The target is a bacterial plasmid stabilization protein, or possibly one domain of it. The site considered here spans helices, strands and adjoining loops, and mixes hydrophobic side chains with polar and positively charged ones.

Target sequence: MDELTIVWTLTALKQRNQVFKYWNLRNNSNAYSKRLNLKIKEKTTLLKDFPEMGNPTEKLNLRKINLEHFSIFYKVFNYKIIIVAFWDNRQDPKTLLKFLKQN

The binder is a 91-residue minibinder with three helices, which at the outset cannot be placed on the target with confidence.

Starting sequence: MDDRLETLADLKEYLREHRADFERAIRARAAGRLSPGEVRARLRELGDAFDAFERLLEAIADADPDAPVPVPEDEFDRLEDAKWDGVASIR

Predicted structure:
Amino acid sequence: MDELTIVWTLTALKQRNQVFKYWNLRNNSNAYSKRLNLKIKEKTTLLKDFPEMGNPTEKLNLRKINLEHFSIFYKVFNYKIIIVAFWDNRQDPKTLLKFLKQN
Amino acid sequence: MDDRLETLADLKEYLREHRADFERAIRARAAGRLSPGEVRARLRELGDAFDAFERLLEAIADADPDAPVPVPEDEFDRLEDAKWDGVASIR
């Protein structure tokens, strides 16, 4: 059996990178963003072994895991774990719902 | 499924605009701070990073502009680091 592969939609990467850009500019340094990204990789890598670890959402086949105050939304399809959103939970939830409906 | 992967064509369009944005940022920040040779070197490094990533996407898609492409995270992260380092290192 082939190992599950982690892939990101461009939308999810843009969401993550907006967070990195905010902190890089605020701190005049990418040190925090690099540390955050290591945590993201650690958390998403667990999905290879435990693809059902995330909580179900109201959208079929879409699951959520938490990392600090961020949510990582993913689905499993065709031997891939597809990261579809990376969301700061302190942002307006209506905006998140709009993204999930569009994607 | 509304959560489809972007195509090679979509990704190439994004990369083209994104590269242009960072080239402008480097030139703007470098004004009065770096020599023309130093600016060219930074733009070359940025361009090399973008070109390498684009070649990887093309290989994944077998150069098919309509093929959906799963974005390789580690390579995308390296591109992001190169972009930030290219701007942030200019005092």
């Amino acid at each position: 059996m082939d190992e599950l592969t982690i892939v990101w939609t461009l939308t999810a990467l843009k969401q993550r990178n907006q967070v990195f850009k905010y902190w890089n500019l605020r701190n005049n340094s990418n040190a925090y963003s690099k540390r955050l990204n290591l945590k993201i990789k650690e958390k998403t890598t667990l999905l290879k072994d435990f693809p059902e670890m995330g909580n179900p959402t109201e959208k079929l086949n879409l699951r959520k895991i938490n990392l600090e105050h961020f949510s990582i939304f993913y689905k499993v399809f065709n031997y891939k774990i597809i990261i579809v959103a990376f969301w700061d939970n302190r942002q307006d939830p209506k905006t998140l719902l709009k993204f999930l409906k569009q994607n | 499924m509304d959560d489809r992967l972007e195509t090679l064509a979509d990704l190439k369009e994004y990369l083209r605009e994104h590269r242009a944005d960072f080239e402008r940022a480097i030139r703007a920040r470098a004004a009065g701070r770096l020599s023309p040779g130093e600016v060219r070197a930074r733009l070359r490094e940025l361009g090399d990073a973008f070109d390498a990533f684009e070649r990887l996407l093309e290989a994944i898609a077998d150069a098919d502009p309509d093929a959906p492409v799963p974005v390789p995270e580690d390579e995308f992260d390296r591109l992001e680091d190169a972009k930030w380092d290219g701007v942030a290192s200019i005092r």

All the structures and outcomes below are computed from models of the interface, and none is measured. Each mutant is built from the current lead, meaning the best design so far, and compared with it.

## Mutant 1: D2N/L5F/E6Y/D77R

Three substitutions fall in the binder's N-terminal loop, and the fourth reverses a charge in helix 3. With no reliable starting pose, the original residues have no known partners. Swapped into the current lead, the set impairs predicted binding. The mutant's placement is also uncertain, so contacts cannot explain the loss.

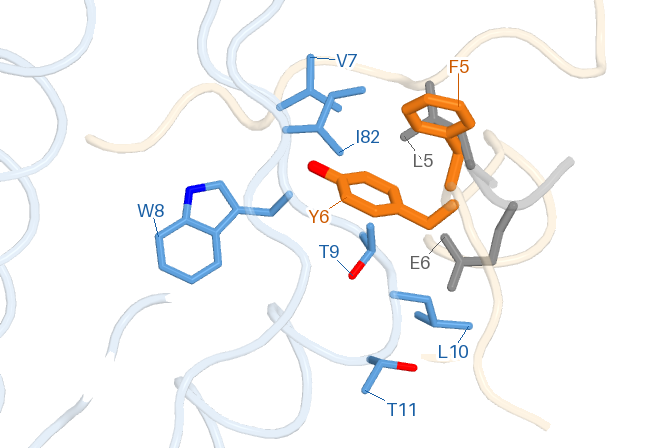
E6Y and L5F are shown near target Val7, Thr9, Leu10 and Thr11, with old side chains in gray, new ones in orange and target residues in blue. Here and below, any dashes link polar atoms that lie close in one sampled model; only those that persist from model to model count as bonds in the text.

## Mutant 2: F76N

Binder Phe76, in helix 3 and without assigned contacts, trades its aromatic ring for a small amide. The predicted consequence is weakened binding. No dependable pose emerges, though the loss of hydrophobic surface is a plausible cause.

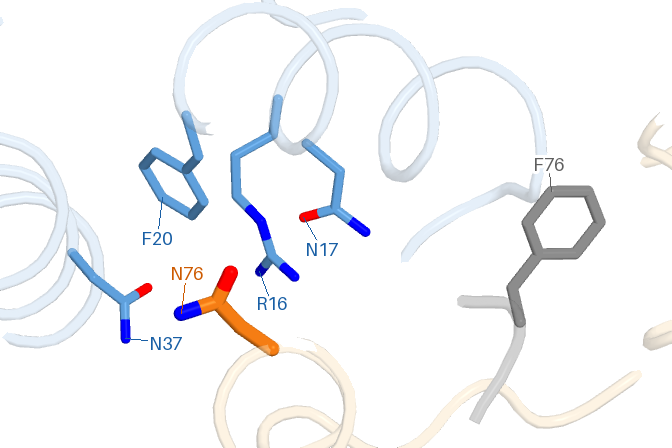
F76N is shown near target Arg16, Asn17, Phe20 and Asn37, with the old binder laid onto the new pose.

## Mutant 3: W84A

Farther along helix 3, binder Trp84, whose partners are likewise unknown, is cut back to alanine. When W84A is introduced, computed binding declines. The large indole may offer useful packing, but neither model is certain enough to show it.

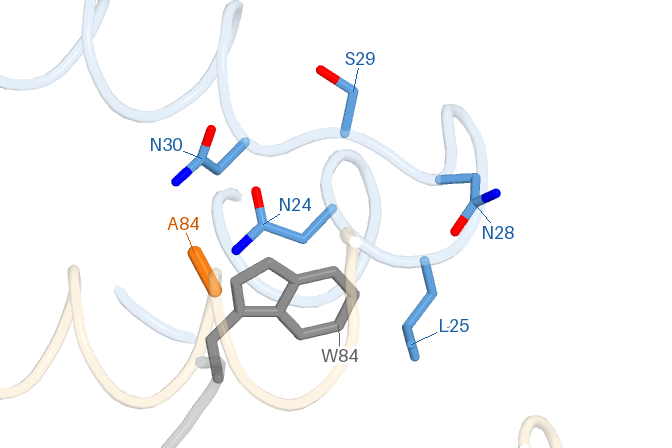
W84A is shown with target Asn24, Leu25, Asn28 and Asn30.

## Mutant 4: E73Y

Binder Glu73, in helix 3 of the still unplaced starting design, becomes tyrosine. With this substitution, predicted binding improves, and the mutant becomes the current lead.

The complex now has a credible pose. Tyr73 rests against target Trp8, Leu13, Arg16, Asn37 and Lys41, and hydrogen bonds to Arg16 and Asn37. Tyrosine probably suits this mixed patch because its ring can cover nonpolar surface while its hydroxyl reaches polar groups.

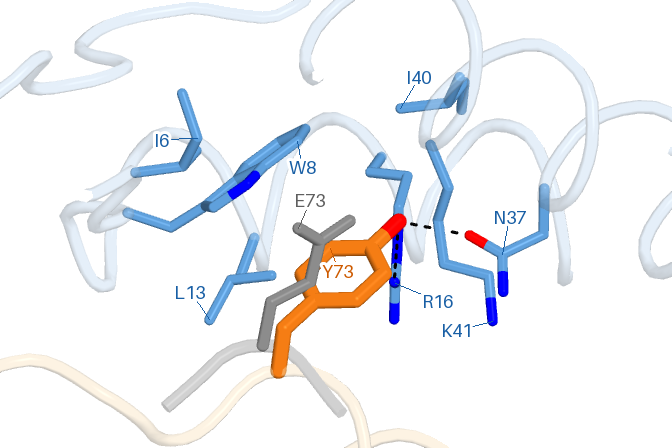
E73Y is shown with target Trp8, Leu13, Arg16, Asn37 and Lys41.

## Mutant 5: D2S/F76Q

In the current lead, binder Asp2 grazes target Val84, while Phe76 lies against target Leu13, Arg16 and Asn17. The D2S/F76Q mutant is predicted to be much the weaker binder, and its placement becomes unreliable. Losing the ring is the likelier cause, in line with F76N, although the two substitutions are not separated here.

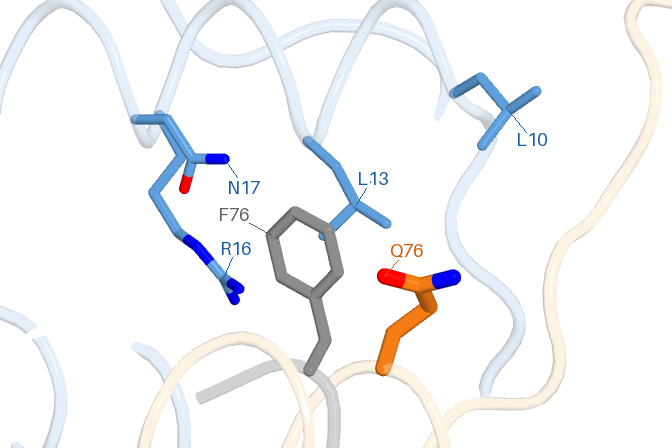
F76Q is shown with target Leu10, Leu13, Arg16 and Asn17.

## Mutant 6: D2E/L5E/E6K/D81K

Binder Leu5 contacts target Val7, and binder Glu6 sits against target Thr9 and Leu10 while hydrogen bonding to the backbone of Leu10 and Thr11. Binder Asp2 only brushes target Val84, as Asp81 does target Asn30 and Lys34. Together, the substitutions are expected to leave the binder far less able to bind.

No clear pose remains. A charge beside a valine, or added lysines facing a lysine-rich target, could each be costly.

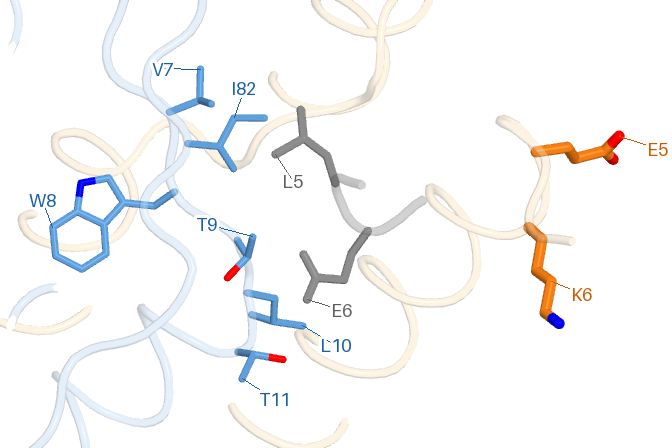
E6K and L5E are laid onto the earlier design's pose, near target Val7, Thr9, Leu10 and Thr11.

## Mutant 7: F76G

This substitution alone removes the binder side chain that covers target Leu13, Arg16 and Asn17. Placed in the current lead, it severely impairs modelled binding and leaves the pose unresolved. Glycine offers no side-chain packing and tends to destabilize helices, so both effects may contribute.

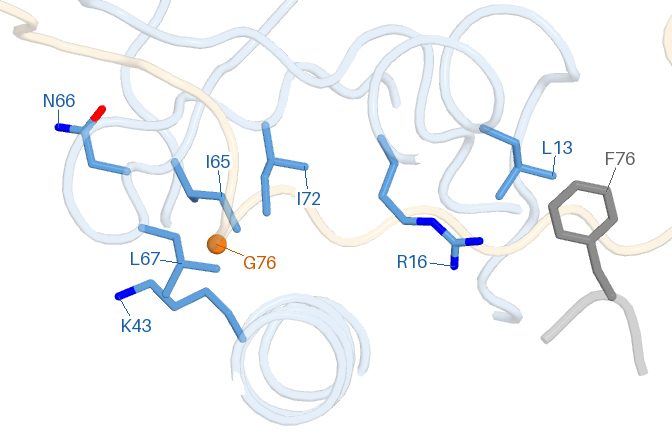
F76G is laid onto the earlier design's pose, with target residues including Leu13 and Arg16.

## Mutant 8: F76A/E80H

Binder Phe76 again gives up its ring, while Glu80, a helical turn away and in slight contact with target Arg16 and Asn17, becomes histidine. The computed consequence is greatly weakened binding, with no trustworthy pose. Alanine favors helices, which points toward lost packing more than lost helix stability, but E80H may share the blame.

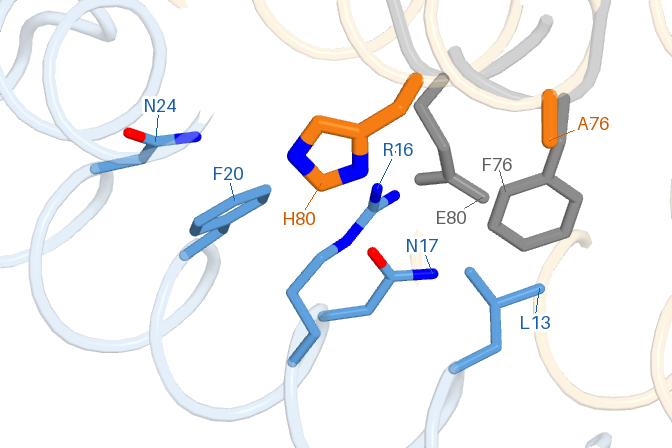
E80H and F76A are shown with target Leu13, Arg16, Asn17 and Phe20.

## Mutant 9: M1R/L5V/D74I/D77M

Binder Met1 and Leu5 lean on target Val84 and Val7, respectively. In helix 3, Asp74 forms a salt bridge with target Lys41, and Asp77 pairs with target Arg16 and hydrogen bonds to Asn37. When all four are replaced, predicted binding declines sharply.

The model no longer settles on an arrangement. Isoleucine and methionine cannot form salt bridges, and the loop substitutions may also disturb hydrophobic packing.

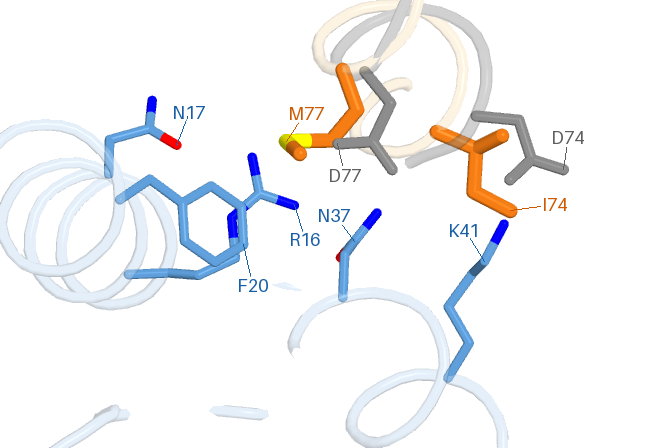
D77M and D74I are laid onto the earlier design's pose, near target Arg16, Asn37 and Lys41.

## Mutant 10: E80K

This substitution reverses the charge of binder Glu80, at the fringe of target Arg16 and Asn17. Predicted binding suffers, and the pose becomes doubtful. So light a contact explains little, but charges act at a distance, and lysine may be repelled by the target's arginine.

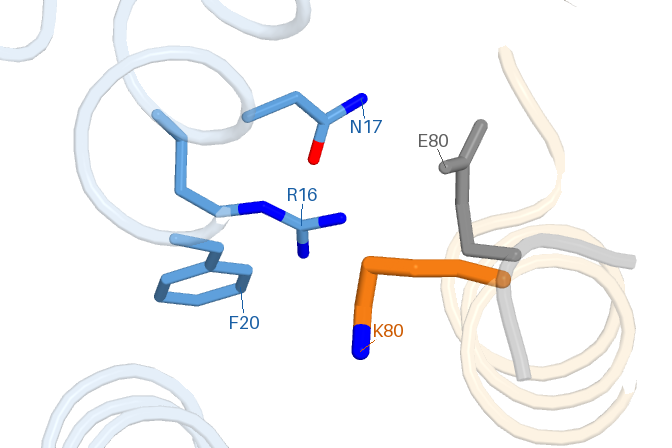
E80K is shown with target Arg16, Asn17 and Phe20.

## Mutant 11: E6L

Leucine replaces binder Glu6, which hydrogen bonds to the target backbone at Leu10 and Thr11. The mutant is modelled as the weaker binder and cannot be positioned reliably. Backbone groups at the start of a helix usually need polar partners or water, so a bulky nonpolar side chain may be a poor neighbor for them.

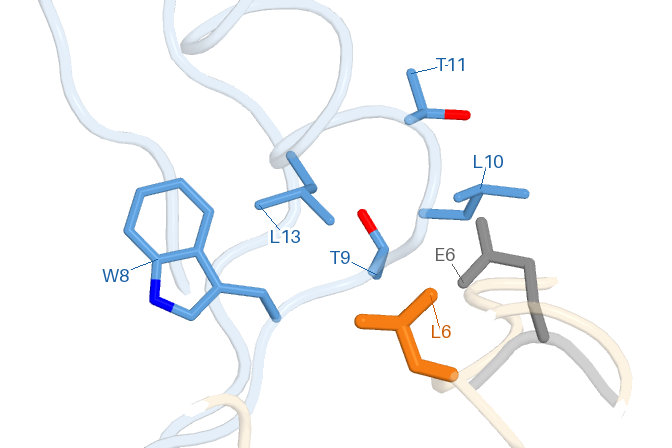
E6L is shown with target Thr9, Leu10 and Thr11.

## Mutant 12: D10L/D81P

Binder Asp10, in helix 1, skims target Leu10, and Asp81, in helix 3, skims target Asn30 and Lys34. The pair of substitutions is expected to leave the binder much less able to bind. There is no firm pose, and these marginal contacts hardly account for the drop. Proline may distort helix 3, though it is not tested alone.

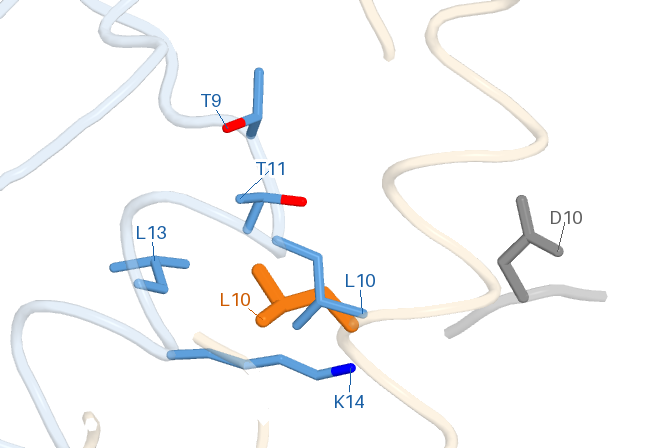
D10L is laid onto the earlier design's pose, near target Leu10, Thr11 and Lys14.

## Mutant 13: M1T/R4L

In the binder's N-terminal loop, Met1 packs against target Val84 and Arg4 just reaches target Thr9. Swapped into the current lead, M1T/R4L strongly impairs predicted binding, and confidence in the pose is lost. Threonine may be too short and polar to stand in for methionine, but R4L could also matter.

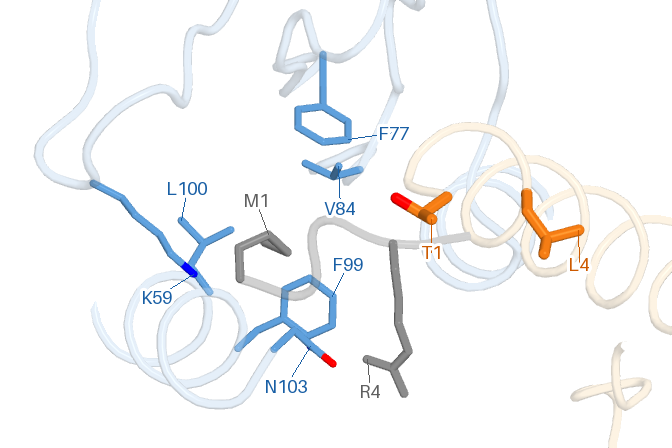
M1T and R4L are laid onto the earlier design's pose, with target Val84, Phe99, Leu100 and Asn103.

## Mutant 14: D2S/Y73N

Binder Asp2 lies at the edge of target Val84, whereas Tyr73 fills the patch around target Trp8, Arg16 and Asn37. The predicted consequence of D2S/Y73N is much weaker binding, without a convincing pose. Asparagine can hydrogen bond but may lack the reach needed here. A contribution from D2S cannot be excluded.

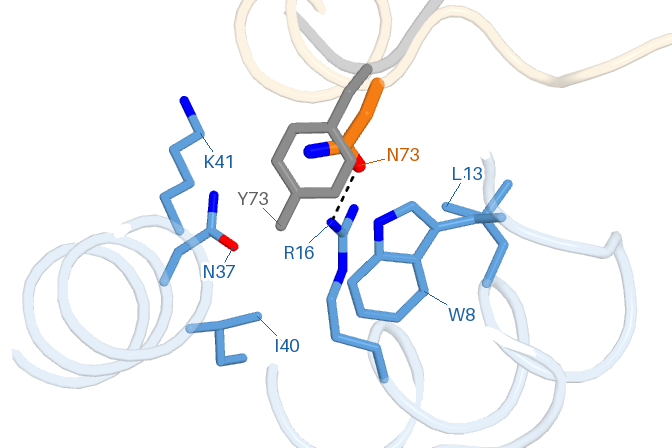
Y73N is shown with target Trp8, Leu13, Arg16, Asn37 and Lys41.

## Mutant 15: A20R/I26L/Y73Q/F76Y

Binder Ala20 and Ile26, in helix 1, make no consistent target contact. Binder Tyr73 occupies the patch beside target Trp8, and Phe76 covers target Leu13, Arg16 and Asn17. With these four substitutions, predicted binding improves greatly, and all are carried forward in the current lead.

The pose shifts. Binder Gln73 packs against target Ile6 and Trp8, hydrogen bonds to Trp8 and Thr44, and makes a backbone-to-backbone hydrogen bond with Ile6. Binder Val71 gains both packing and a backbone-to-backbone bond with target Trp8. Tyr76 keeps a ring on target Leu13 and hydrogen bonds to Asn17. Elsewhere, binder Asp77 gains contact with target Lys41, while Met1 loses target Val84 and Asp3 loses its packing and salt bridge with target Lys75.

Backbone pairing along the target's strand plausibly helps fix the binder in place, and glutamine reaches farther than asparagine. Binder Arg20 and Leu26 still have no steady partners, but no single substitution can be credited.

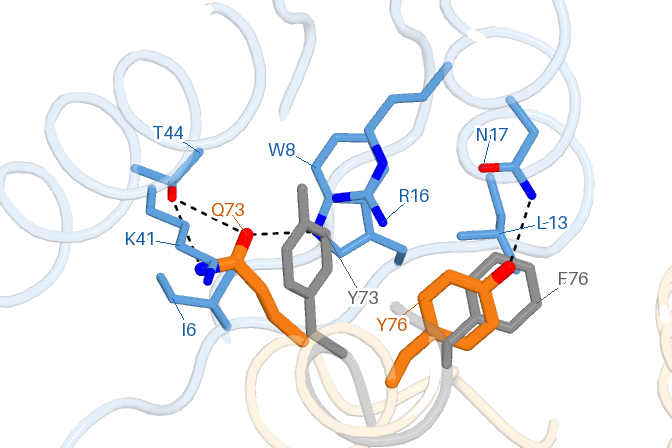
Y73Q and F76Y are shown with target Ile6, Trp8, Leu13, Asn17 and Thr44.

## Mutant 16: H18E/E75P

Binder His18, in helix 1, lightly touches target Asn17, while Glu75, in helix 3, has no lasting target contact. The H18E/E75P mutant is computed to be by far the weaker binder, and its pose is undetermined. Proline could disturb the backbone between binder Gln73 and Tyr76, although the new charge at position 18 may also count.

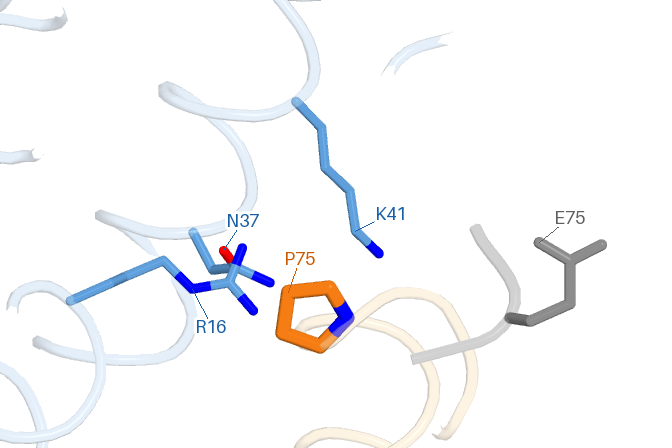
E75P is laid onto the earlier design's pose, with target Arg16, Asn37 and Lys41.

## Mutant 17: E6S/L46V

Binder Glu6 contacts target Thr9 and Leu10, with hydrogen bonds to the backbone of Leu10 and Thr11 and to the Thr11 side chain. Binder Leu46, in helix 2, has no steady target partner. E6S/L46V is predicted to leave the binder better able to bind, and both substitutions are kept.

Ser6 retains only packing against target Leu10, and Val46 makes no regular contact. Binder Asp3 regains its packing and salt bridge with target Lys75, while Asp81 loses a salt bridge with target Lys41. The glutamate's hydrogen bonds thus appear dispensable in this setting. Small, polar serine may let the loop settle where leucine did not, but its effect is not separated from that of L46V.

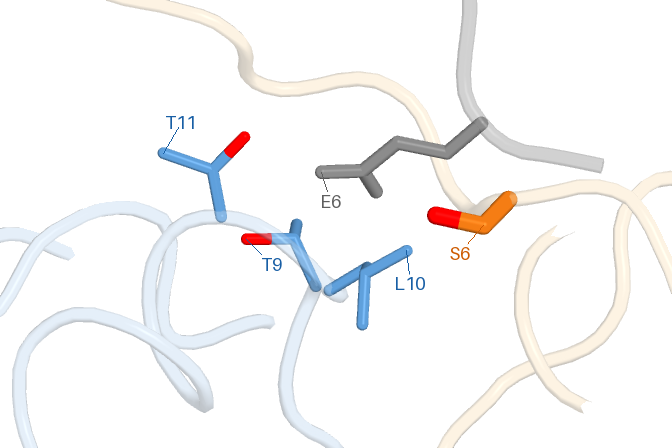
E6S is shown with target Thr9, Leu10 and Thr11.

## The final design and what the predictions favor

Mutant 17 is the best design overall, carrying E6S/A20R/I26L/L46V/E73Q/F76Y relative to the start. Its predicted binding is far better than the starting design's, and its interface is modelled with confidence.

Final sequence: MDDRLSTLADLKEYLREHRRDFERALRARAAGRLSPGEVRARLREVGDAFDAFERLLEAIADADPDAPVPVPQDEYDRLEDAKWDGVASIR

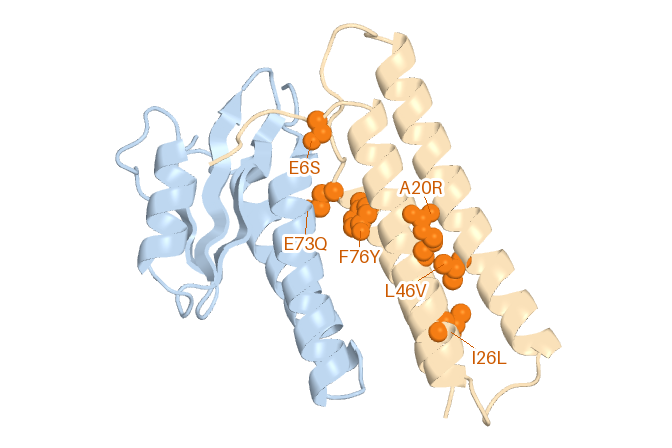
The whole final complex is shown with the target in pale blue, the binder in pale orange and the side chains that differ from the start as orange spheres.

The predictions favor a binder that pairs its backbone with the target strand at Ile6 and Trp8, here through Gln73 and Val71. Binder position 73 appears to suit an uncharged side chain with reach and hydrogen-bonding ability. Position 76 favors an aromatic ring over target Leu13, with tyrosine also bonding to Asn17.

Hydrophobic packing surrounds this center. Binder Leu11 and Tyr14 cover target Leu10, with a small polar residue alongside at position 6. Binder Trp84 lies against target Asn24, Asn30 and Lys34, and Met1 nestles among target Leu62, Phe73, Val84, Phe99 and Leu100. Acidic residues complement the target's positive charges, binder Asp77 pairing with Arg16 and binder Asp3 with Lys75.

The predictions disfavor removing the ring at binder position 76 or 84, or placing leucine at 6 or lysine at 80. On the less direct evidence of combined substitutions, they also argue against replacing Met1 or Asp77, shortening position 73 to asparagine, and putting proline in helix 3.